Student: What surface does this nanobody cover on its target, a PEGA domain-containing protein from Xanthocytophaga?

The target sequence is MATPITISAFSDSGWVKVYINGDKVLHGSGTATIELDNGIHFLTYFVQGLPGDNYSVAIVDPPAELWAVKGNLKLNHTTGQHGITI

The starting nanobody is QVQLVETGGGLVQAGGSLRLSCVASGGDVTISAVGWFRQAPGKERDFVAGILYLDDKLYYQDSVKGRFTISRDNAKNTVYLQMNSLKPEDTAVYYCKAGVVDRRDPSVTYYVWGRGTLVTVSS

Modelled complex:
């Protein structure tokens, strides 16, 4: 059984990449929807830009999996990850 | 270690109201999202209402729209579920779930569940 997951990402310079299980699902600011089977999945994100740039990455659908990170760059890049269990 | 505690459950007559609270304490975290879920006996835990802190967008299960309202008070680290026009089918244990971000290392995120509060709606 597959569940559609909608991911939203933003960065001031537009250089944000989001991966699910190693597969790129989003390149640049915007949204993407992908289908995830039951089980454990890993979201990984990368942001590049200038110190002070704002960024965010979120799961905005389904409501049961809501999550976000919001911050600003201290260096010219950052990365993070988030576990999703469907 | 962050903890979520639900309060406000109890016994209420059909047509009545209850206000649930989910209080976050402990841990060095920022809350990014909160959801309310409920589990009736013999059933799976179902989503009820949620809020994404990024943009304050609210989410409701169709069966509770117009009757339940989710809100938050950042000063108290608390999320509320106002439940009006309660029906016997709303009887369940209600849980809150939070998406959290480690304040010291924003690359570290996870979900936390509360222990639940029982709501019983009698006819």

Tutor: It covers several strands and an adjoining loop. All structures and outcomes here are predictions, not experimental results. Numbering runs sequentially along each chain, without an antibody scheme.

The target's loop, P63 to L66, meets the binder's framework residues F37 and F47, along with A33, Y59 and K97 from its three binding loops, CDR1, CDR2 and CDR3. CDR3 also reaches target W67, Q81 and H82.

Student: Could you say whether K57R/V108I is favourable for binding?

Tutor: Yes, it is predicted to be favourable, and this candidate becomes the baseline for further replacements. In CDR2, K57 has no steady contact, whereas R57 rests against target V60, as binder Y59 now does too. Position 108 in CDR3 makes no lasting contact either way. Arginine's broad, flat end may cover V60 better, but neither replacement is tested alone.

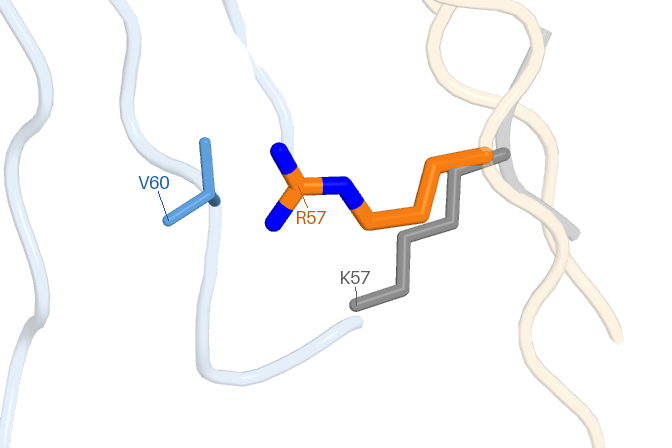
K57R is shown beside target V60, with the old side chain gray, the new one orange and target residues blue. In every panel, a dashed line is a polar contact in that particular model; the text goes by what most predictions agree on, which may be fewer bonds.

Student: How does T109S bind compared with the baseline?

Tutor: It is predicted to bind more tightly and is carried forward. This CDR3 serine keeps threonine's hydrogen bonds to target W67 and H82 and its packing against W67, and adds a bond to the target's Q81 backbone, though binder Y59 stops packing against V60. Shedding the methyl group may let the hydroxyl settle more comfortably.

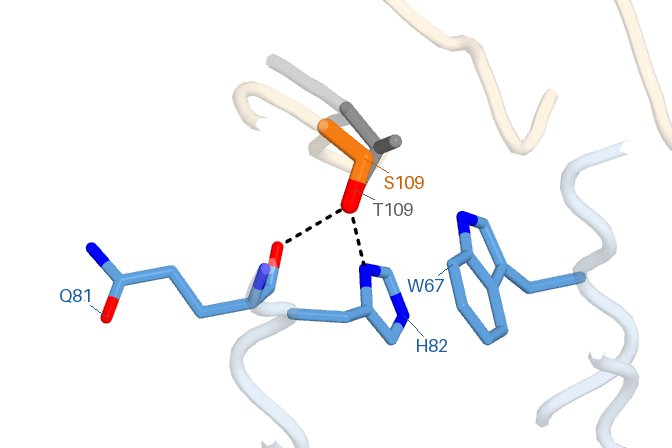
T109S is shown with target W67, Q81 and H82.

Student: Is Y111L deleterious to binding?

Tutor: Yes, severely so in the prediction. In CDR3, Y111 lies against target E65, W67 and H82, hydrogen-bonding to H82 and the E65 backbone. Leucine holds none of these contacts, probably because it is shorter and has no hydroxyl. The salt bridge from binder K97 to target E65 also goes.

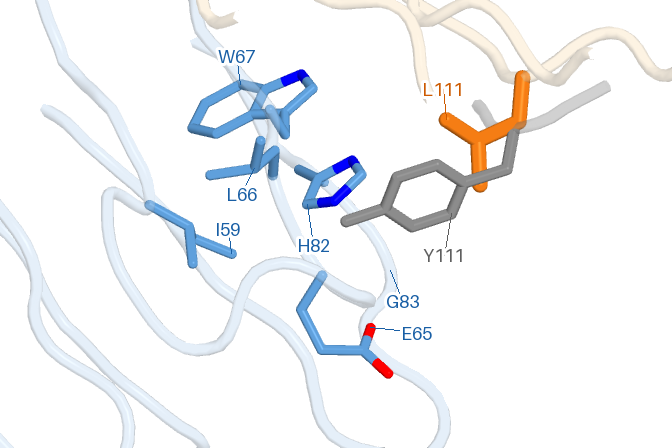
Y111L is shown with target E65, W67 and H82.

Student: Would you estimate that Y59F improves, impairs or maintains binding?

Tutor: It likely impairs binding. This CDR2 ring still meets target P63 and L66, but without the hydroxyl it loses its hydrogen bond to the target's V60 backbone, which probably explains the cost.

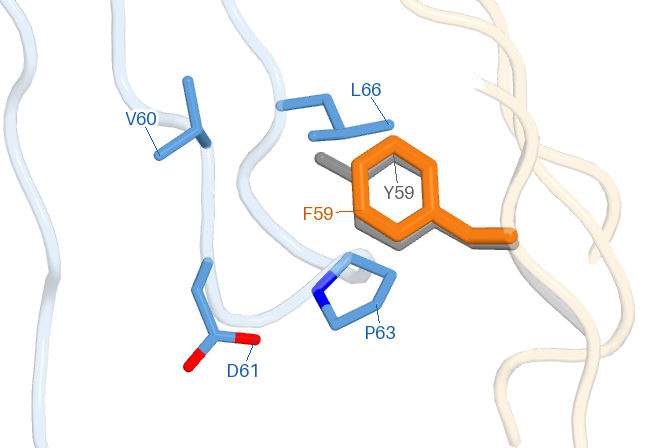
Y59F is shown with target V60, P63 and L66.

Student: Which direction does affinity move with Y111T?

Tutor: Predicted affinity moves sharply downward. Threonine only grazes target H82. It has a hydroxyl, but seems far too short to put it where tyrosine does.

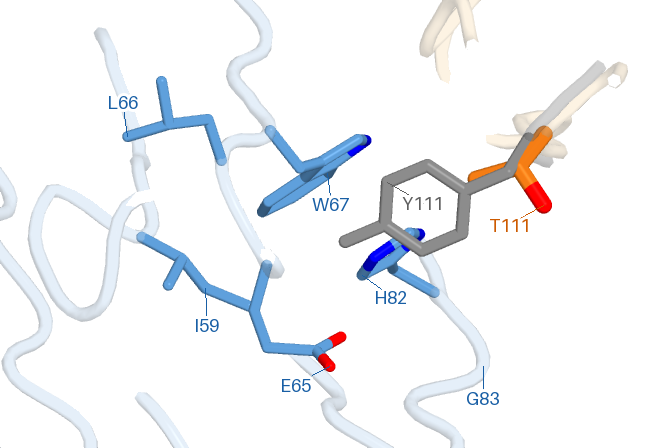
Y111T is shown with target E65, W67 and H82.

Student: Does L52M strengthen the binder's hold?

Tutor: No, modelled binding gets weaker. In CDR2, L52 only skims the target, while methionine presses against target V60, L66, W67 and A68. However, binder R57 loses its contact with V60. That loss, or the cost of ordering a flexible side chain, may outweigh the added packing.

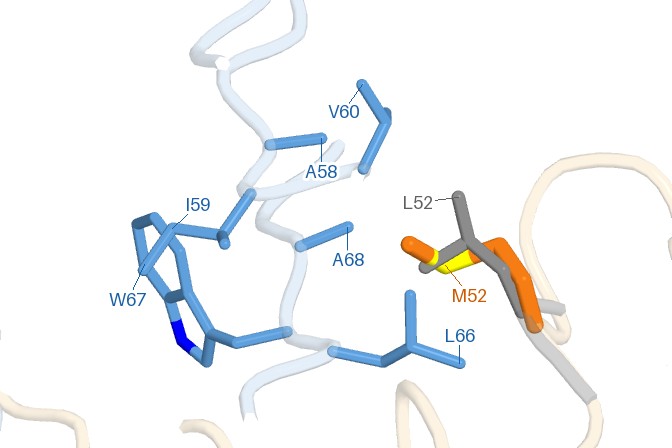
L52M is shown with target V60, L66, W67 and A68.

Student: Is Y111D a favourable replacement?

Tutor: No, it is predicted to be very unfavourable. Tyrosine's contacts shrink to a faint touch on target H82, and binder K97 loses its salt bridge. Besides removing the ring, aspartate brings a negative charge near target E65, which may repel it.

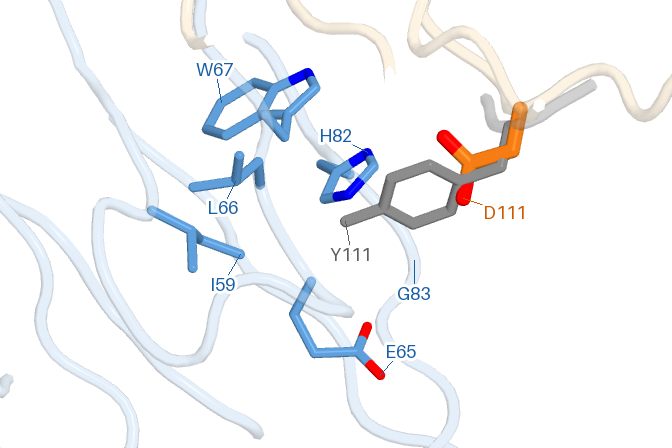
Y111D is shown with target E65, W67 and H82.

Student: Describe how Y111F binds compared with the baseline.

Tutor: It is expected to bind much more weakly. Phenylalanine keeps the packing against target E65 but loses both hydrogen bonds and the contacts with W67 and H82. Binder K97 loses its salt bridge, while binder Y59 regains packing against target V60. Only a hydroxyl is removed, which suggests that it anchors the whole ring.

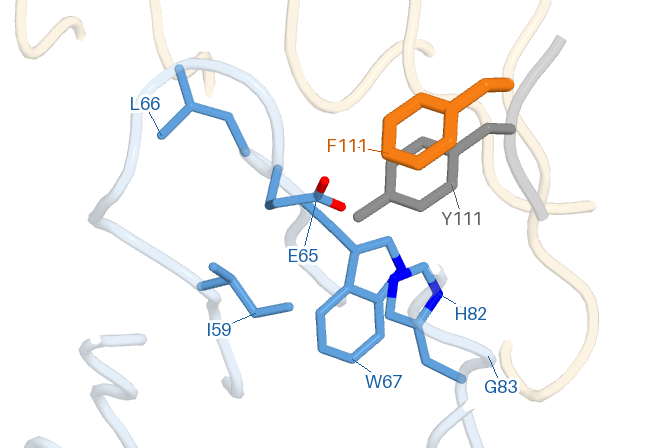
Y111F is shown with target E65, W67 and H82.

Student: Is S107P/S109Y deleterious?

Tutor: Yes, the computed loss is large. In CDR3, S107 makes a backbone-to-backbone hydrogen bond with target Q81, which disappears with proline, a residue lacking the amide hydrogen. Binder Y109 bonds to target Y45 and lies across W67, V69, Q81 and H82, but gives up serine's hydrogen bonds. Binder K97 also loses its salt bridge. Either replacement could be unsettling the loop.

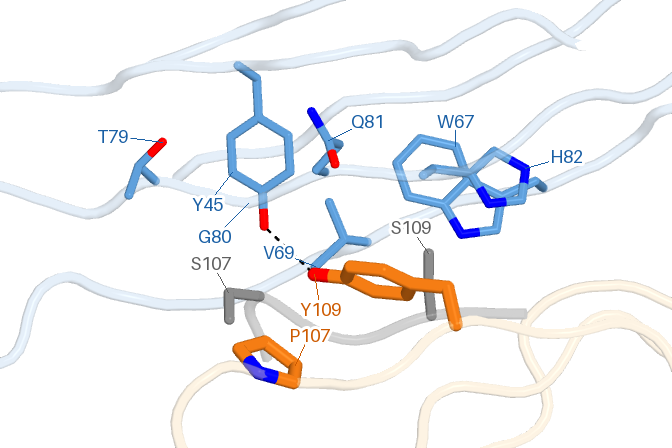
S107P/S109Y is shown with target Y45, W67, V69, Q81 and H82.

Student: Should I51F improve, impair or maintain binding?

Tutor: It likely maintains binding, and the baseline keeps I51. Either residue at this CDR2 position merely brushes target L66. Binder L52 and L54 gain contacts with target V60 and A68, respectively, with no evident benefit.

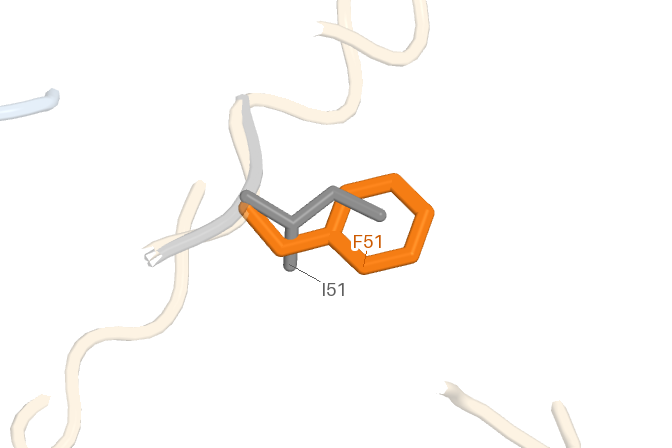
I51F is shown with no target residue close enough to draw.

Student: Which way does affinity go with S32F?

Tutor: Steeply downward, by prediction. In CDR1, S32 sits against target A68 and hydrogen-bonds to its backbone. Phenylalanine spreads over target A68, V69 and K70 but loses that bond. The binder's K97 salt bridge and S107 backbone bond vanish too, suggesting that the bulky ring shifts the binder's seating.

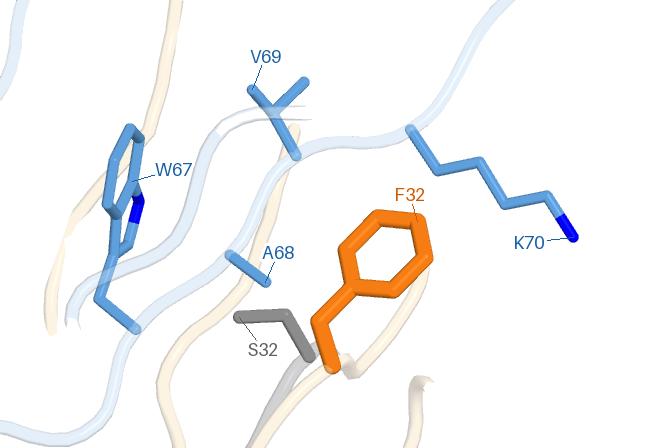
S32F is shown with target A68, V69 and K70.

Student: Does Y59V strengthen the hold on the target?

Tutor: No, predicted binding gets much weaker. Valine still touches target P63 but loses L66 and the V60 backbone bond, and new packing by binder L52 and L54 does not compensate. Since phenylalanine costs less here, both ring and hydroxyl appear to contribute.

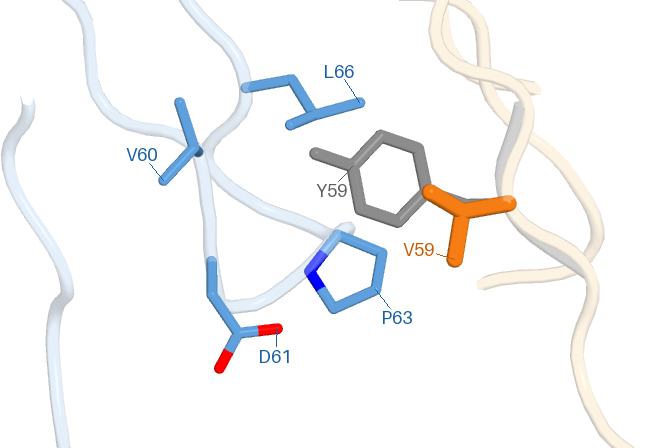
Y59V is shown with target V60, P63 and L66.

Student: Could you say whether L52I/S107T is favourable?

Tutor: It is computed to be strongly unfavourable. Binder I52 sits closer than leucine to target V60 and A68, while binder R57 loses V60. Binder T107 touches target T79 but gives up the backbone bond to Q81. Both new side chains branch near the backbone and may strain their loops, though this candidate cannot separate their effects.

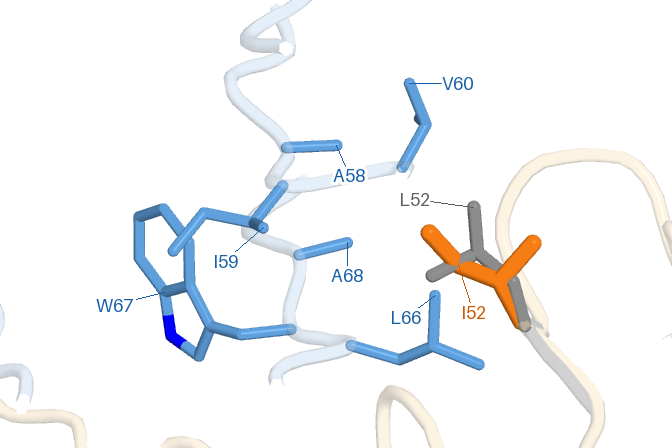
L52I is shown with target V60, L66 and A68.

Student: How does L52I alone compare with the baseline?

Tutor: It is predicted to bind more weakly. Isoleucine trades leucine's light, scattered touches for packing against target A68, so the contacts do not explain the decline. The loss is smaller than with L52I/S107T, suggesting that S107T adds harm in that pair.

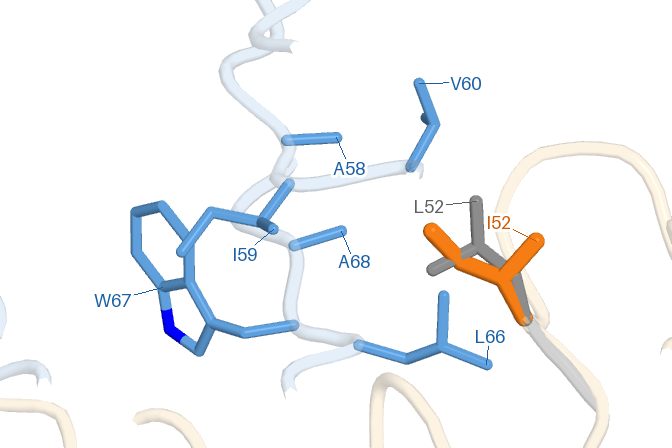
L52I is shown with target L66, W67 and A68.

Student: Is S109N deleterious?

Tutor: Yes, modelled binding declines. Asparagine keeps serine's hydrogen-bond partners and adds packing against target H82, and binder Y111 gains a bond to the target's L66 backbone. But the binder loses its K97 salt bridge, its S107 backbone bond and Y111's packing against target E65. The larger residue may fit at its neighbours' expense.

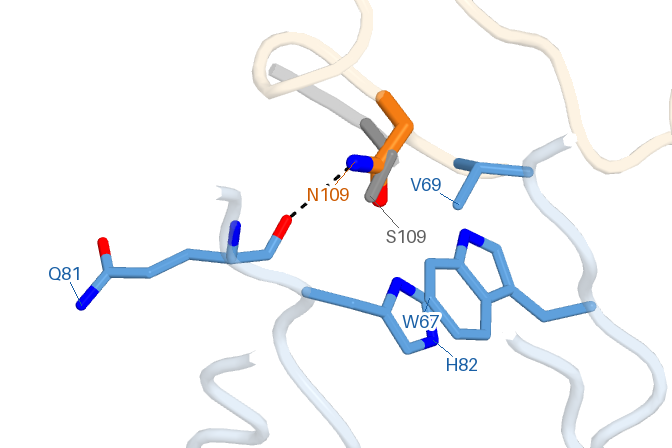
S109N is shown with target W67, Q81 and H82.

Student: What is your estimate for L52I/S107D?

Tutor: It likely impairs binding greatly. Binder I52 again meets target A68, while binder D107 keeps the backbone bond to target Q81 and adds contact with G80. The loss exceeds that of L52I alone, implicating aspartate in this pair, although the contacts offer no clear reason.

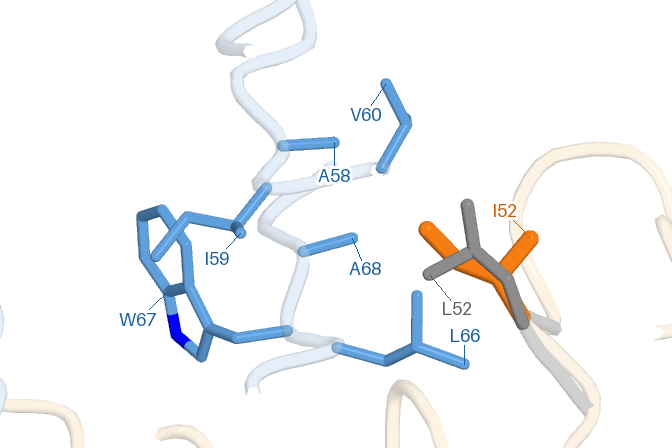
L52I is shown with target V60, W67 and A68.

Student: Where does affinity move with Y111I?

Tutor: Far downward, in the prediction. Isoleucine keeps only the packing against target H82, with no hydrogen bonds, and binder K97, S107 and S109 each lose a contact. Hydrophobic bulk alone seems unable to stand in for tyrosine.

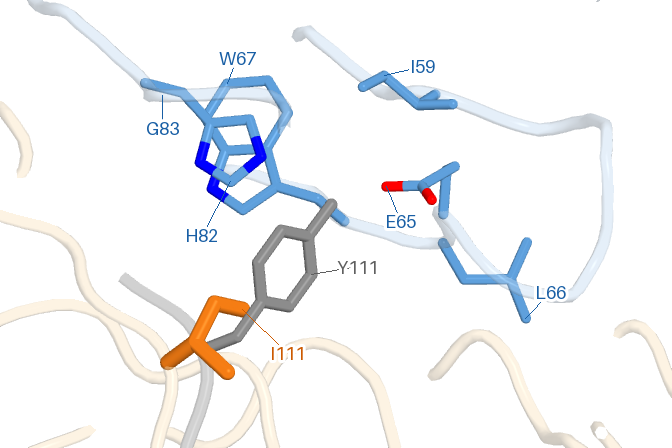
Y111I is shown with target E65, W67 and H82.

Student: Does G99P strengthen the binder's hold?

Tutor: Yes, it strengthens predicted binding and joins the baseline. In CDR3, G99 scarcely reaches target L66, whereas proline rests against target W67. Binder L52 now settles against both. Binder S109 gains a backbone hydrogen bond to target H82 but loses its W67 packing and its side-chain bond to Q81, and binder V101 leaves target V69. Proline may help by supplying a nonpolar surface for the tryptophan and stiffening the loop.

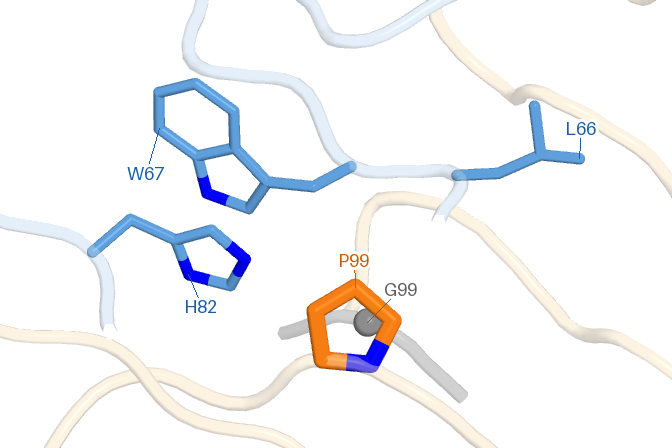
G99P is shown with target L66, W67 and H82.

Student: Which candidate is best overall?

Tutor: The one carrying K57R/G99P/V108I/T109S. It is predicted to bind far better than the start, with a confidently modelled interface.

Its sequence is QVQLVETGGGLVQAGGSLRLSCVASGGDVTISAVGWFRQAPGKERDFVAGILYLDDRLYYQDSVKGRFTISRDNAKNTVYLQMNSLKPEDTAVYYCKAPVVDRRDPSISYYVWGRGTLVTVSS

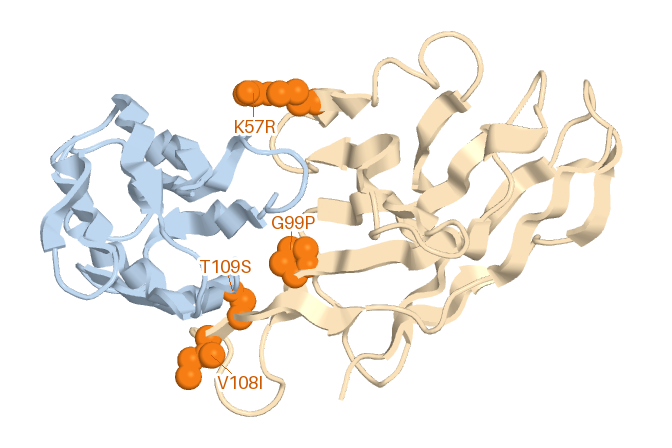
The whole final complex shows the target in pale blue and the binder in pale orange, with side chains that differ from the start as orange spheres.

Student: What does this target want from a binder?

Tutor: The predictions favour hydrogen bonds to the target's exposed backbone, surrounded by compact packing. On the binder, that means tyrosine at 111, facing target E65, L66 and H82, and at 59, facing target V60, P63 and L66. They favour small serines at binder 32, 107 and 109, along target A68 and Q81 to G83, and proline at 99 against target W67. Binder R57 covers target V60, though its benefit is seen only together with V108I, and binder K97 pairs with target E65 in a salt bridge that many weaker candidates lose.

The predictions argue against stripping either tyrosine of its hydroxyl or ring, enlarging those serines, or exchanging binder L52 for methionine or isoleucine. Extra packing at one position often fails to pay when neighbouring contacts are lost.